A loop glutamate, met by the antibody at both its side chain and its backbone, is the most distinctive residue of this site on the molybdopterin synthase sulfur carrier subunit from an unclassified Spirochaetota bacterium. The structures and binding changes described here all come from computation, and none has been checked by experiment.

Target sequence: MKITIKTFASLRDAAGFDEKEIIVPEGITIDEVVRRLSVSFEGLAARKGSLLYAVNEEYARPDTVLAEGDILAMFPPVSGG

Starting antibody Fv: VH: QVQLVQSGAEVKKPGSSVKVSCKASGGSSSNLIISWVRQAPGQGLEWMGSIIIRRGTANYAQKFQGRVTITADESTSTAYMELSSLRSEDTAVYYCARRRDFRFSHWGQGTLVTVSS VL: DIQMTQSPSSVSASVGDRVTITCRASQGVNALLNWYQQKPGKAPKLLIYAASVLYSGVPSRFSGSGSGTDFTLTISSLQPEDFATYYCQQGWRGVTFGQGTKVEIK

Folding the sequences together gives this model.
Amino acid sequence: MKITIKTFASLRDAAGFDEKEIIVPEGITIDEVVRRLSVSFEGLAARKGSLLYAVNEEYARPDTVLAEGDILAMFPPVSGG
Amino acid sequence: QVQLVQSGAEVKKPGSSVKVSCKASGGSSSNLIISWVRQAPGQGLEWMGSIIIRRGTANYAQKFQGRVTITADESTSTAYMELSSLRSEDTAVYYCARRRDFRFSHWGQGTLVTVSS
Amino acid sequence: DIQMTQSPSSVSASVGDRVTITCRASQGVNALLNWYQQKPGKAPKLLIYAASVLYSGVPSRFSGSGSGTDFTLTISSLQPEDFATYYCQQGWRGVTFGQGTKVEIK
């Protein structure tokens, strides 16, 4: 299935991309997508445990199952909390 | 290039329902998300919910959960908002807007819904 | 829900004045903070997104700043066409608008 990854805020520079379409197995979770991306994107790997996520404009947990055509947005952690 | 055209104004009785349509045209998009935002006379903007057209998957603001139903017809790129158990406080202009990258750059013209006895 | 509180509710100003509007979120919004302008009978118009990025076609006299929970819209030199109501909006968790700030002719 095809999904779109978008990075926001300082994560764009750290990850080295703003937007990327990828093909992944059906039933994949956000965690698994991030693990796969971390192989190719060192800046993303360094931040993996602290990222925040949204799917189709709504906040999402790392165990969220993705579907065909989903847009996964990734953010650095919220500071000052 | 994306244009959003809404259905016309409506006058409703308290306790009834209203269904407003929003047709998206122009541009190309496989992931169109339409939100509904209302504005009572002299008041601010209030988000009601959103729908992913391709999926028919909707989410709602807590205030409207249980009273609003947002649906879509992918074949016509049209979203619908139905508000039930209308009260006079529901008199408002109802906008649809395209949600993209967590913001709204494209809005429909608005639909006035008047609830009066 | 994330509450968005704008201040002031209204401001009386003259052409050429510097106008500052603030917006406070009840919790962090991860810089997903937008500003809109609305004139009577019209849909809102996007001015600023991601706290500080000027939307295409918006005059450079508009600027946005802030982070975390505190954000500001500034109009450096008010023009006749800027008399309108301004709204902030967070997009991080659902959508919430501020209550609006009306900018009026003094």

Antibody residues carry the prefix HC (heavy chain) or LC (light chain), and residues without a prefix belong to the target. Numbering runs sequentially along each chain and follows no antibody scheme.

The glutamate is E57, in a loop with N56, E58 and Y59. On one side lies a hydrophobic surface formed by F8, L52, A54, A73, F75 and V78, with K6 at its edge. On the other lies an acidic loop holding E68, G69 and D70. Each step makes substitutions in the baseline, the best design so far, and is compared with it.

## Step 1: HC 99 and 102

HC R99->L/HC F102->Y is predicted to weaken binding greatly. In the baseline, HC R99 of CDR-H3 forms salt bridges with E57 and E58 and a hydrogen bond to the E57 backbone. HC F102 rests against F8, A54, E57, A73 and F75. The variant has no reliable pose, so its contacts are unknown. Removing a charge from an acidic spot and adding a hydroxyl to a greasy one could each be costly.

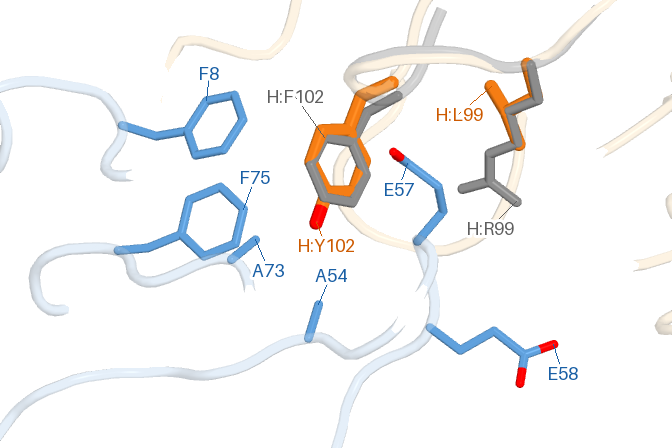
HC F102->Y and HC R99->L near F8, E57, E58 and F75, with old side chains in gray, new ones in orange and target residues in blue. Throughout, dashed lines are the polar contacts of just the one model drawn; the text counts only contacts that most of the models share.

## Step 2: HC 59 and 99

HC N59->S/HC R99->L is predicted to weaken binding. In CDR-H2, serine keeps the asparagine's hydrogen bond to E58 but not its packing. HC L99 still lies against E57, yet its hydrocarbon side chain cannot supply the salt bridges or the hydrogen bond to the backbone. Those losses are a plausible cause, and the starting design remains the baseline.

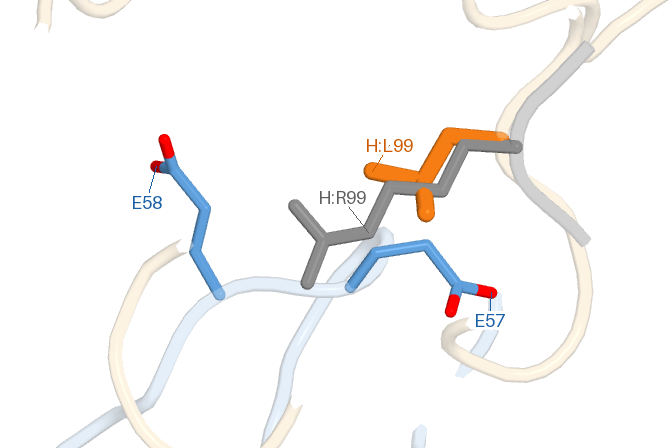
HC R99->L beside E57 and E58.

## Step 3: HC 54 and 102

With HC R54->E/HC F102->L, predicted binding falls sharply, and the antibody cannot be placed with confidence. HC R54 only grazes E68 and G69 in the baseline, but a glutamate there would bring negative charge toward an acidic loop. Leucine at HC 102 is hydrophobic but lacks the broad ring that lies against F8 and F75. Either change could be responsible.

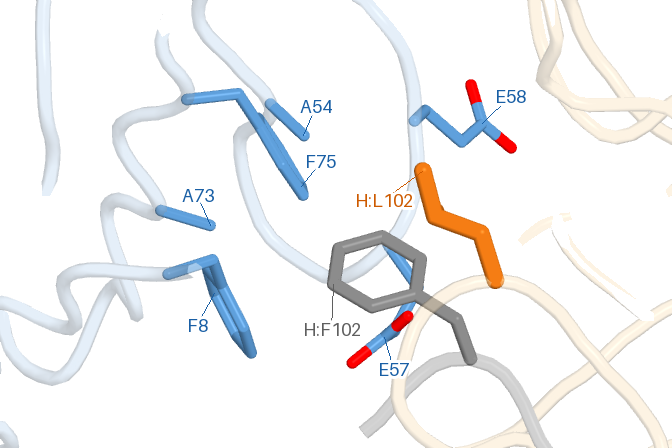
HC F102->L with F8, A54, E57, A73 and F75.

## Step 4: HC 55 and 99, LC 94

HC R55->K/HC R99->K/LC G94->R is predicted to strengthen binding and becomes the baseline. HC K55 keeps the salt bridge with D70 while giving up a hydrogen bond to the E68 backbone. HC K99 retains its packing and hydrogen bond at E57 and its salt bridge with E58, but loses the one with E57. LC R94 in CDR-L3 only brushes E58, as the glycine did, and LC N30 eases away from V78.

These contacts do not explain the gain. Extra positive charge near an acidic surface may contribute.

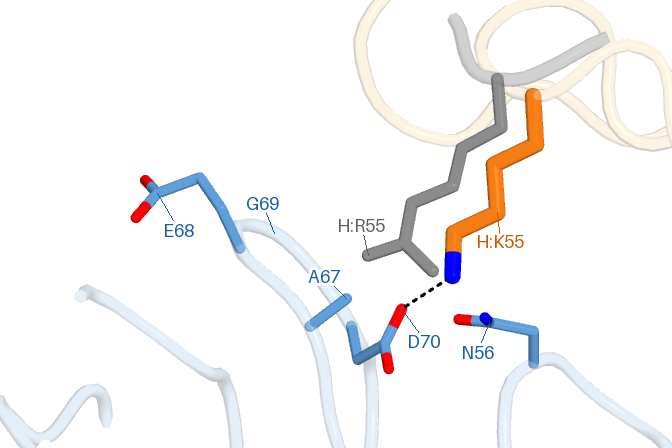
HC R55->K beside E68, G69 and D70.

## Step 5: HC 103, LC 30 and 94

HC R103->W/LC N30->K/LC R94->F is predicted to weaken binding severely, leaving no dependable pose. All three original residues are peripheral: HC R103 skims E57, LC N30 skims L52 and V78, and LC R94 skims E58. The variant replaces positive charges near the glutamates with bulky rings and puts a charge beside hydrophobic residues, a plausible mismatch in both places.

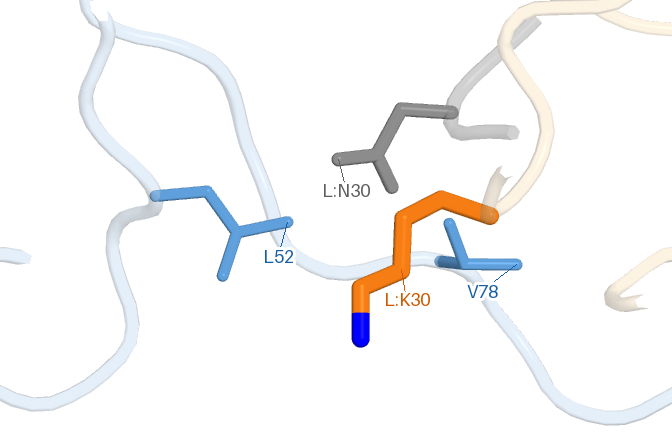
LC N30->K near L52 and V78.

## Step 6: HC 101, LC 92

HC D101->T/LC W92->Q lowers predicted binding. Threonine preserves the contact with F8 and the main-chain hydrogen bond to E57. It removes a negative charge close to E57, but also the salt bridge with K6. LC W92 spans L52, Y59 and F75, whereas the smaller, polar glutamine reaches only Y59.

The antibody also shifts. HC S29 gains a hydrogen bond to E19, and HC N31 bonds to T4 and G69 instead of N56. HC N59 loses its bond to E58, and HC K99 its bond to E57. The new contacts apparently do not make up for the old.

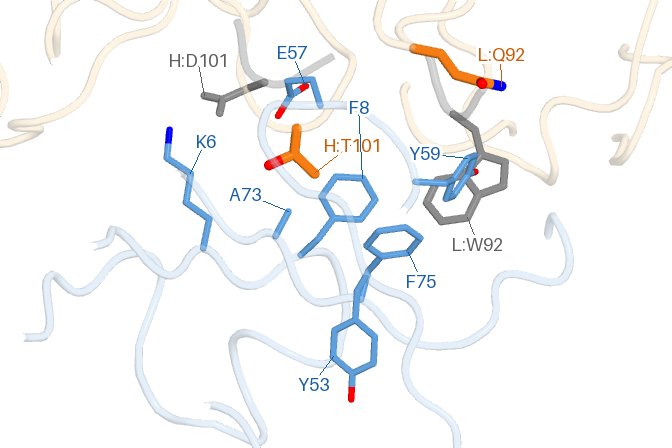
HC D101->T and LC W92->Q with K6, F8, E57, Y59 and F75.

## Step 7: HC 101, LC 30

Weaker binding is predicted for HC D101->Q/LC N30->I. Glutamine keeps the main-chain bond to E57 but loses both the K6 salt bridge and the F8 contact. In CDR-L1, LC I30 settles against F75 and V78, and the LC R94 backbone gains a hydrogen bond to E58. Since the light chain gains contacts, suspicion falls on HC 101, where pairing with K6 may outweigh repulsion from E57.

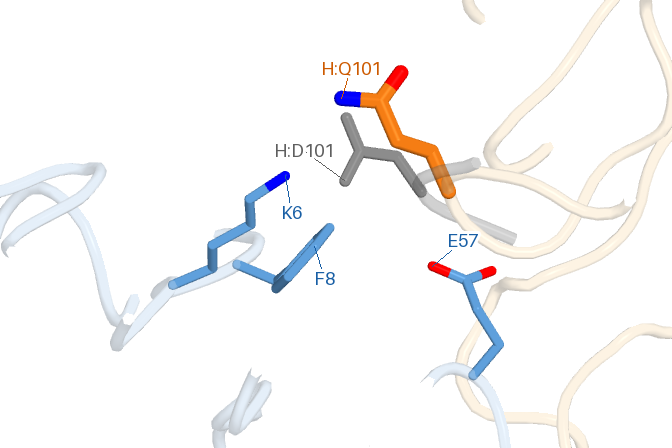
HC D101->Q beside K6, F8 and E57.

## Step 8: HC 100, LC 94

HC R100->F/LC R94->F is predicted to weaken binding. Phenylalanine at HC 100 removes a positive charge close to K6 but makes only glancing contact with K6 and E57. LC F94 packs against E58 and bonds to it through the main chain, while HC R54 gains a hydrogen bond to the G69 backbone. The contacts look improved and so do not explain the result. Losing two positive charges opposite an acidic site may matter more.

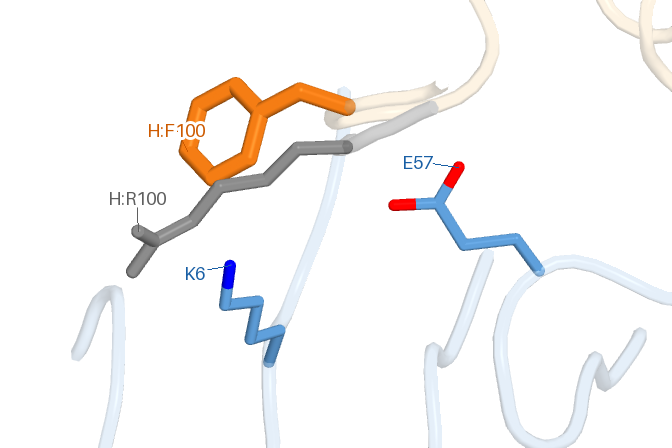
HC R100->F near K6 and E57.

## Step 9: HC 59 and 100, LC 94

A large drop in binding is predicted for HC N59->G/HC R100->E/LC R94->N. Glycine has no side chain to keep the hydrogen bond to E58, and LC N94 makes no lasting contact. HC E100 might have paired with K6, but it merely grazes E57. HC K99 also loses its hold on the E57 backbone and its salt bridge with E58. A more negative antibody surface seems poorly suited to this loop.

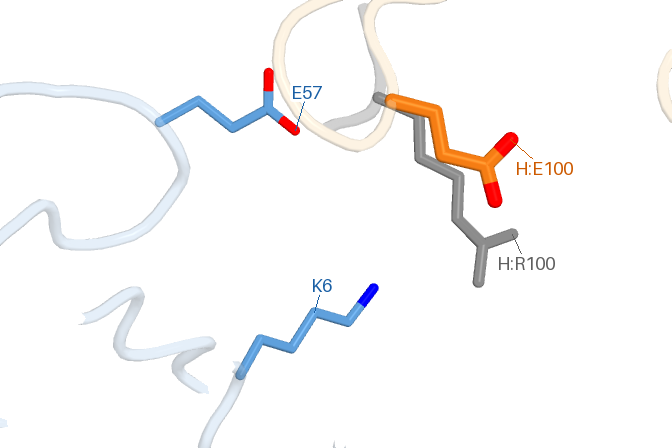
HC R100->E with K6 and E57.

## Step 10: HC 31 and 100

HC N31->Y/HC R100->Y is predicted to weaken binding. In CDR-H1, tyrosine keeps the asparagine's hydrogen bond to N56 and contact with I71, and adds packing against N56. HC Y100 makes little contact with K6 or E57. No lost bond explains the decline, but every replacement of HC R100 has accompanied a setback. The arginine may be useful despite its closeness to K6.

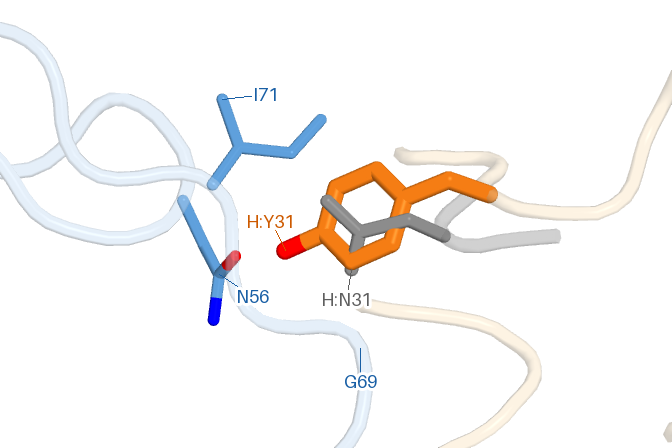
HC N31->Y beside N56, G69 and I71.

## Step 11: HC 33, LC 30

HC I33->V/LC N30->I is predicted to strengthen binding, and both substitutions enter the baseline. The shorter valine stays against E57 and releases N56. LC I30 packs against F75, offering a nonpolar partner for that ring. Elsewhere, LC W92 reaches Y53, HC R54 bonds to the G69 backbone and the LC R94 backbone bonds to E58, although HC K99 loses its E58 salt bridge.

LC N30->I also appeared in step 7, which supports the suspicion that HC D101->Q caused that decline. How the present gain divides between the two substitutions is unknown.

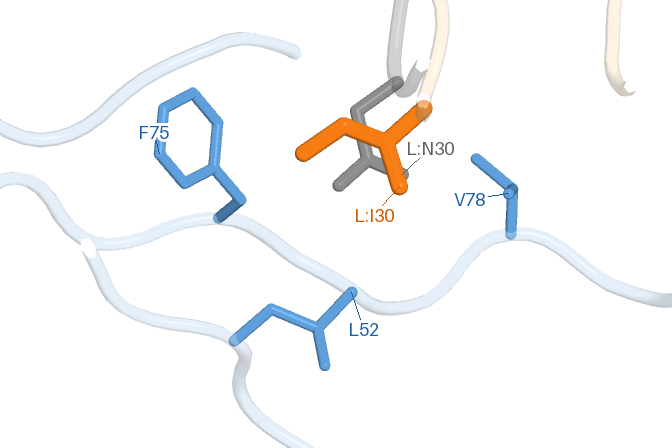
LC N30->I with L52, F75 and V78.

## Step 12: HC 54 and 102, LC 32

HC R54->Q/HC F102->Y/LC L32->M is predicted to weaken binding substantially. In this baseline, HC R54 bonds to the backbone of E68 and G69 and forms a salt bridge with D70. Glutamine maintains none of this. HC Y102 keeps most of the phenylalanine's contacts but loses A73, and LC M32 meets F75 as leucine did.

HC N31 and HC K55 pick up bonds to the G69 and E68 backbone, respectively, while HC N31 leaves I71 and LC W92 leaves Y53. Losing the arginine is the most visible cost, though the tyrosine hydroxyl may also fit poorly.

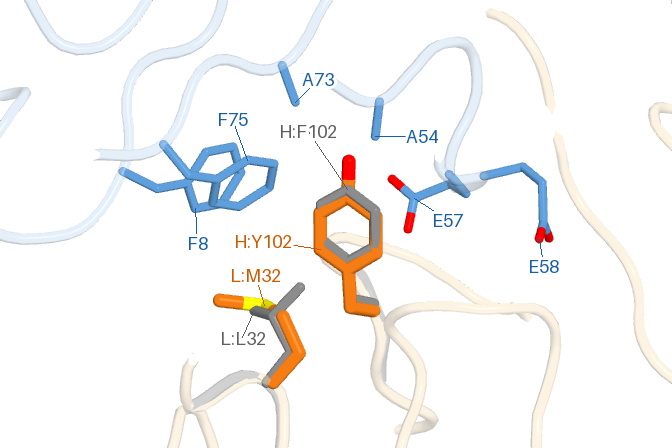
HC F102->Y and LC L32->M with F8, A54, E57, A73 and F75.

## Step 13: HC 54 and 99, LC 93

For HC R54->G/HC K99->I/LC R93->H, predicted binding is much weaker, and no trustworthy pose emerges. Glycine cannot reproduce the reach of HC R54 into the acidic loop, and isoleucine lacks the amine with which HC K99 bonds to E57. Histidine also replaces the arginine lying against Y59. The combined loss of positive charge may be the problem.

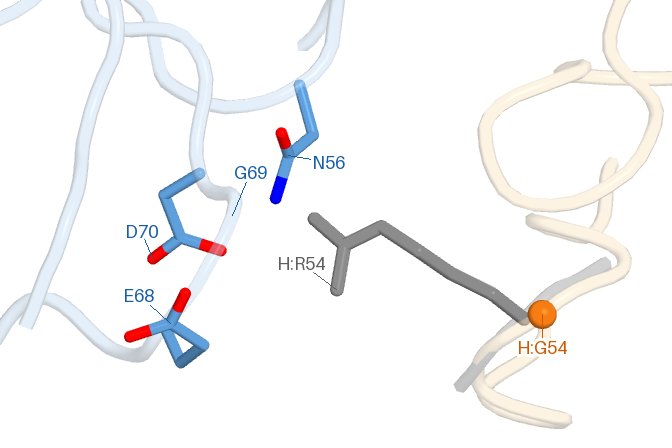
HC R54->G, with the variant laid onto the earlier design's pose, near E68, G69 and D70.

## Step 14: HC 99, LC 92

HC K99->R/LC W92->I is predicted to weaken binding markedly. Arginine makes the same contacts with E57 as lysine. Isoleucine, however, touches only F75, where tryptophan also covered L52, Y53 and Y59. LC L32 gains contact with F8, but the hydrogen bonds from HC N31 to N56, HC R54 to G69 and LC R94 to E58 disappear. The missing tryptophan is the likelier cause, suggesting that this surface needs breadth as well as hydrophobicity.

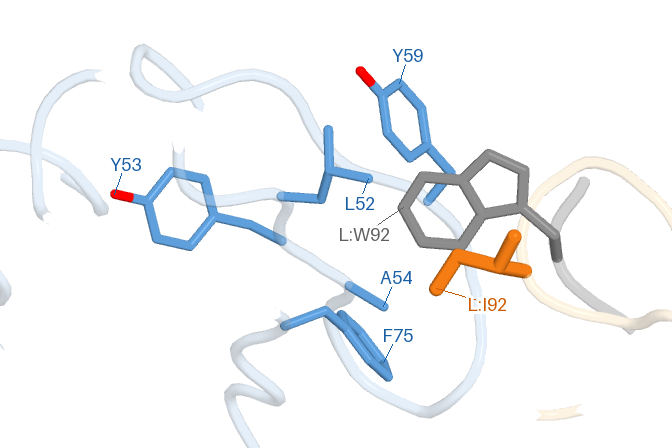
LC W92->I with L52, Y53, Y59 and F75.

## Step 15: LC 31 and 94

LC A31->G/LC R94->K is predicted to strengthen binding and becomes the baseline. Neither alanine nor glycine at LC 31 holds a steady contact with the target. LC K94 preserves both the positive charge and the main-chain bond to E58. The contacts offer no explanation, though glycine might let CDR-L1 sit more comfortably.

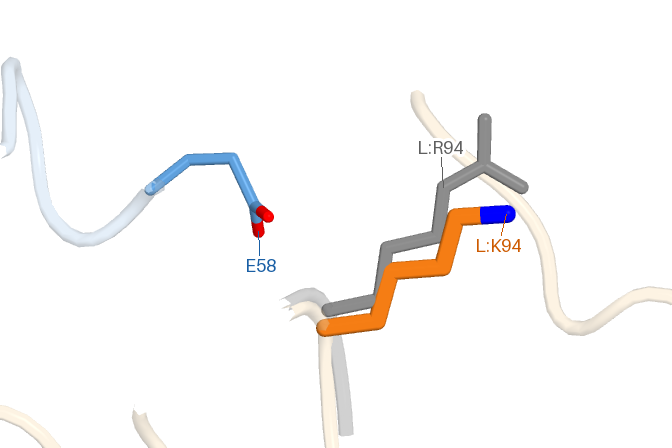
LC R94->K beside E58.

## Step 16: HC 33, LC 30 and 91

HC V33->A/LC I30->F/LC G91->A brings a steep fall in predicted binding. HC A33 no longer reaches E57, and LC F30 keeps V78 but trades F75 for L52. LC A91 loses the glycine's faint contact with E57. HC N59 gains packing against E58, but contacts from HC N31 to N56, LC W92 to Y53 and LC K94 to E58 are lost. Too little bulk in one place and too much in others may unsettle the fit.

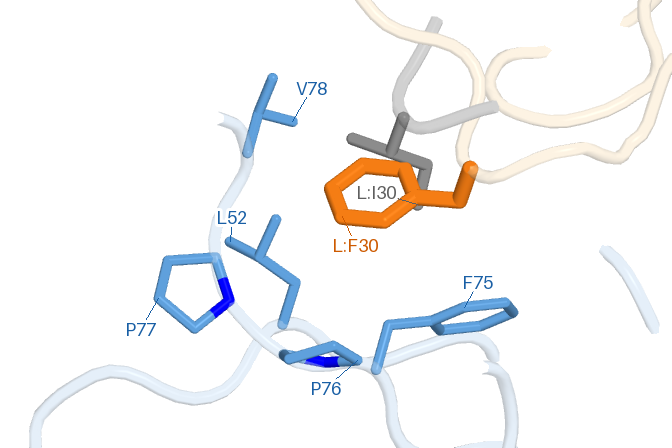
LC I30->F with L52, F75 and V78.

## What this target wants

The best design comes from step 15 and is predicted to bind far more strongly than the starting antibody, with a confidently modelled interface. It carries HC I33->V/HC R55->K/HC R99->K and LC N30->I/LC A31->G/LC G94->K.

Final antibody Fv: VH: QVQLVQSGAEVKKPGSSVKVSCKASGGSSSNLVISWVRQAPGQGLEWMGSIIIRKGTANYAQKFQGRVTITADESTSTAYMELSSLRSEDTAVYYCARKRDFRFSHWGQGTLVTVSS VL: DIQMTQSPSSVSASVGDRVTITCRASQGVIGLLNWYQQKPGKAPKLLIYAASVLYSGVPSRFSGSGSGTDFTLTISSLQPEDFATYYCQQGWRKVTFGQGTKVEIK

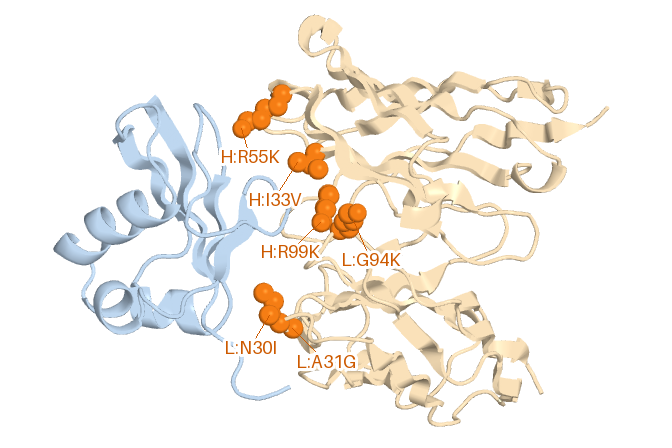
The whole final complex, with the target in pale blue, the antibody in pale orange and side chains that differ from the start as orange spheres.

No substitution was tested alone, so preferences at single positions are inferences. On the hydrophobic surface, the predictions favor broad aromatic side chains: HC F102 against F8, A54, A73 and F75, and LC W92 across L52, Y53, Y59 and F75. Aliphatic LC I30 and LC L32 complete the cover around F75, while HC V33 supplies a compact contact with E57.

Around the acidic loops, they favor positive side chains: HC R54 and HC K55 toward E68 and D70, HC K99 at E57, LC K94 near E58, and HC R100 despite nearby K6. HC D101 is the exception, an acid that pairs with K6. Polar HC N31 and HC N59 provide hydrogen bonds to N56 and E58.

The predictions argue against shrinking the aromatic residues, adding a hydroxyl at HC 102, neutralizing HC D101, or trading the positive charges for acidic or neutral groups, even when the replacement appears to add contacts.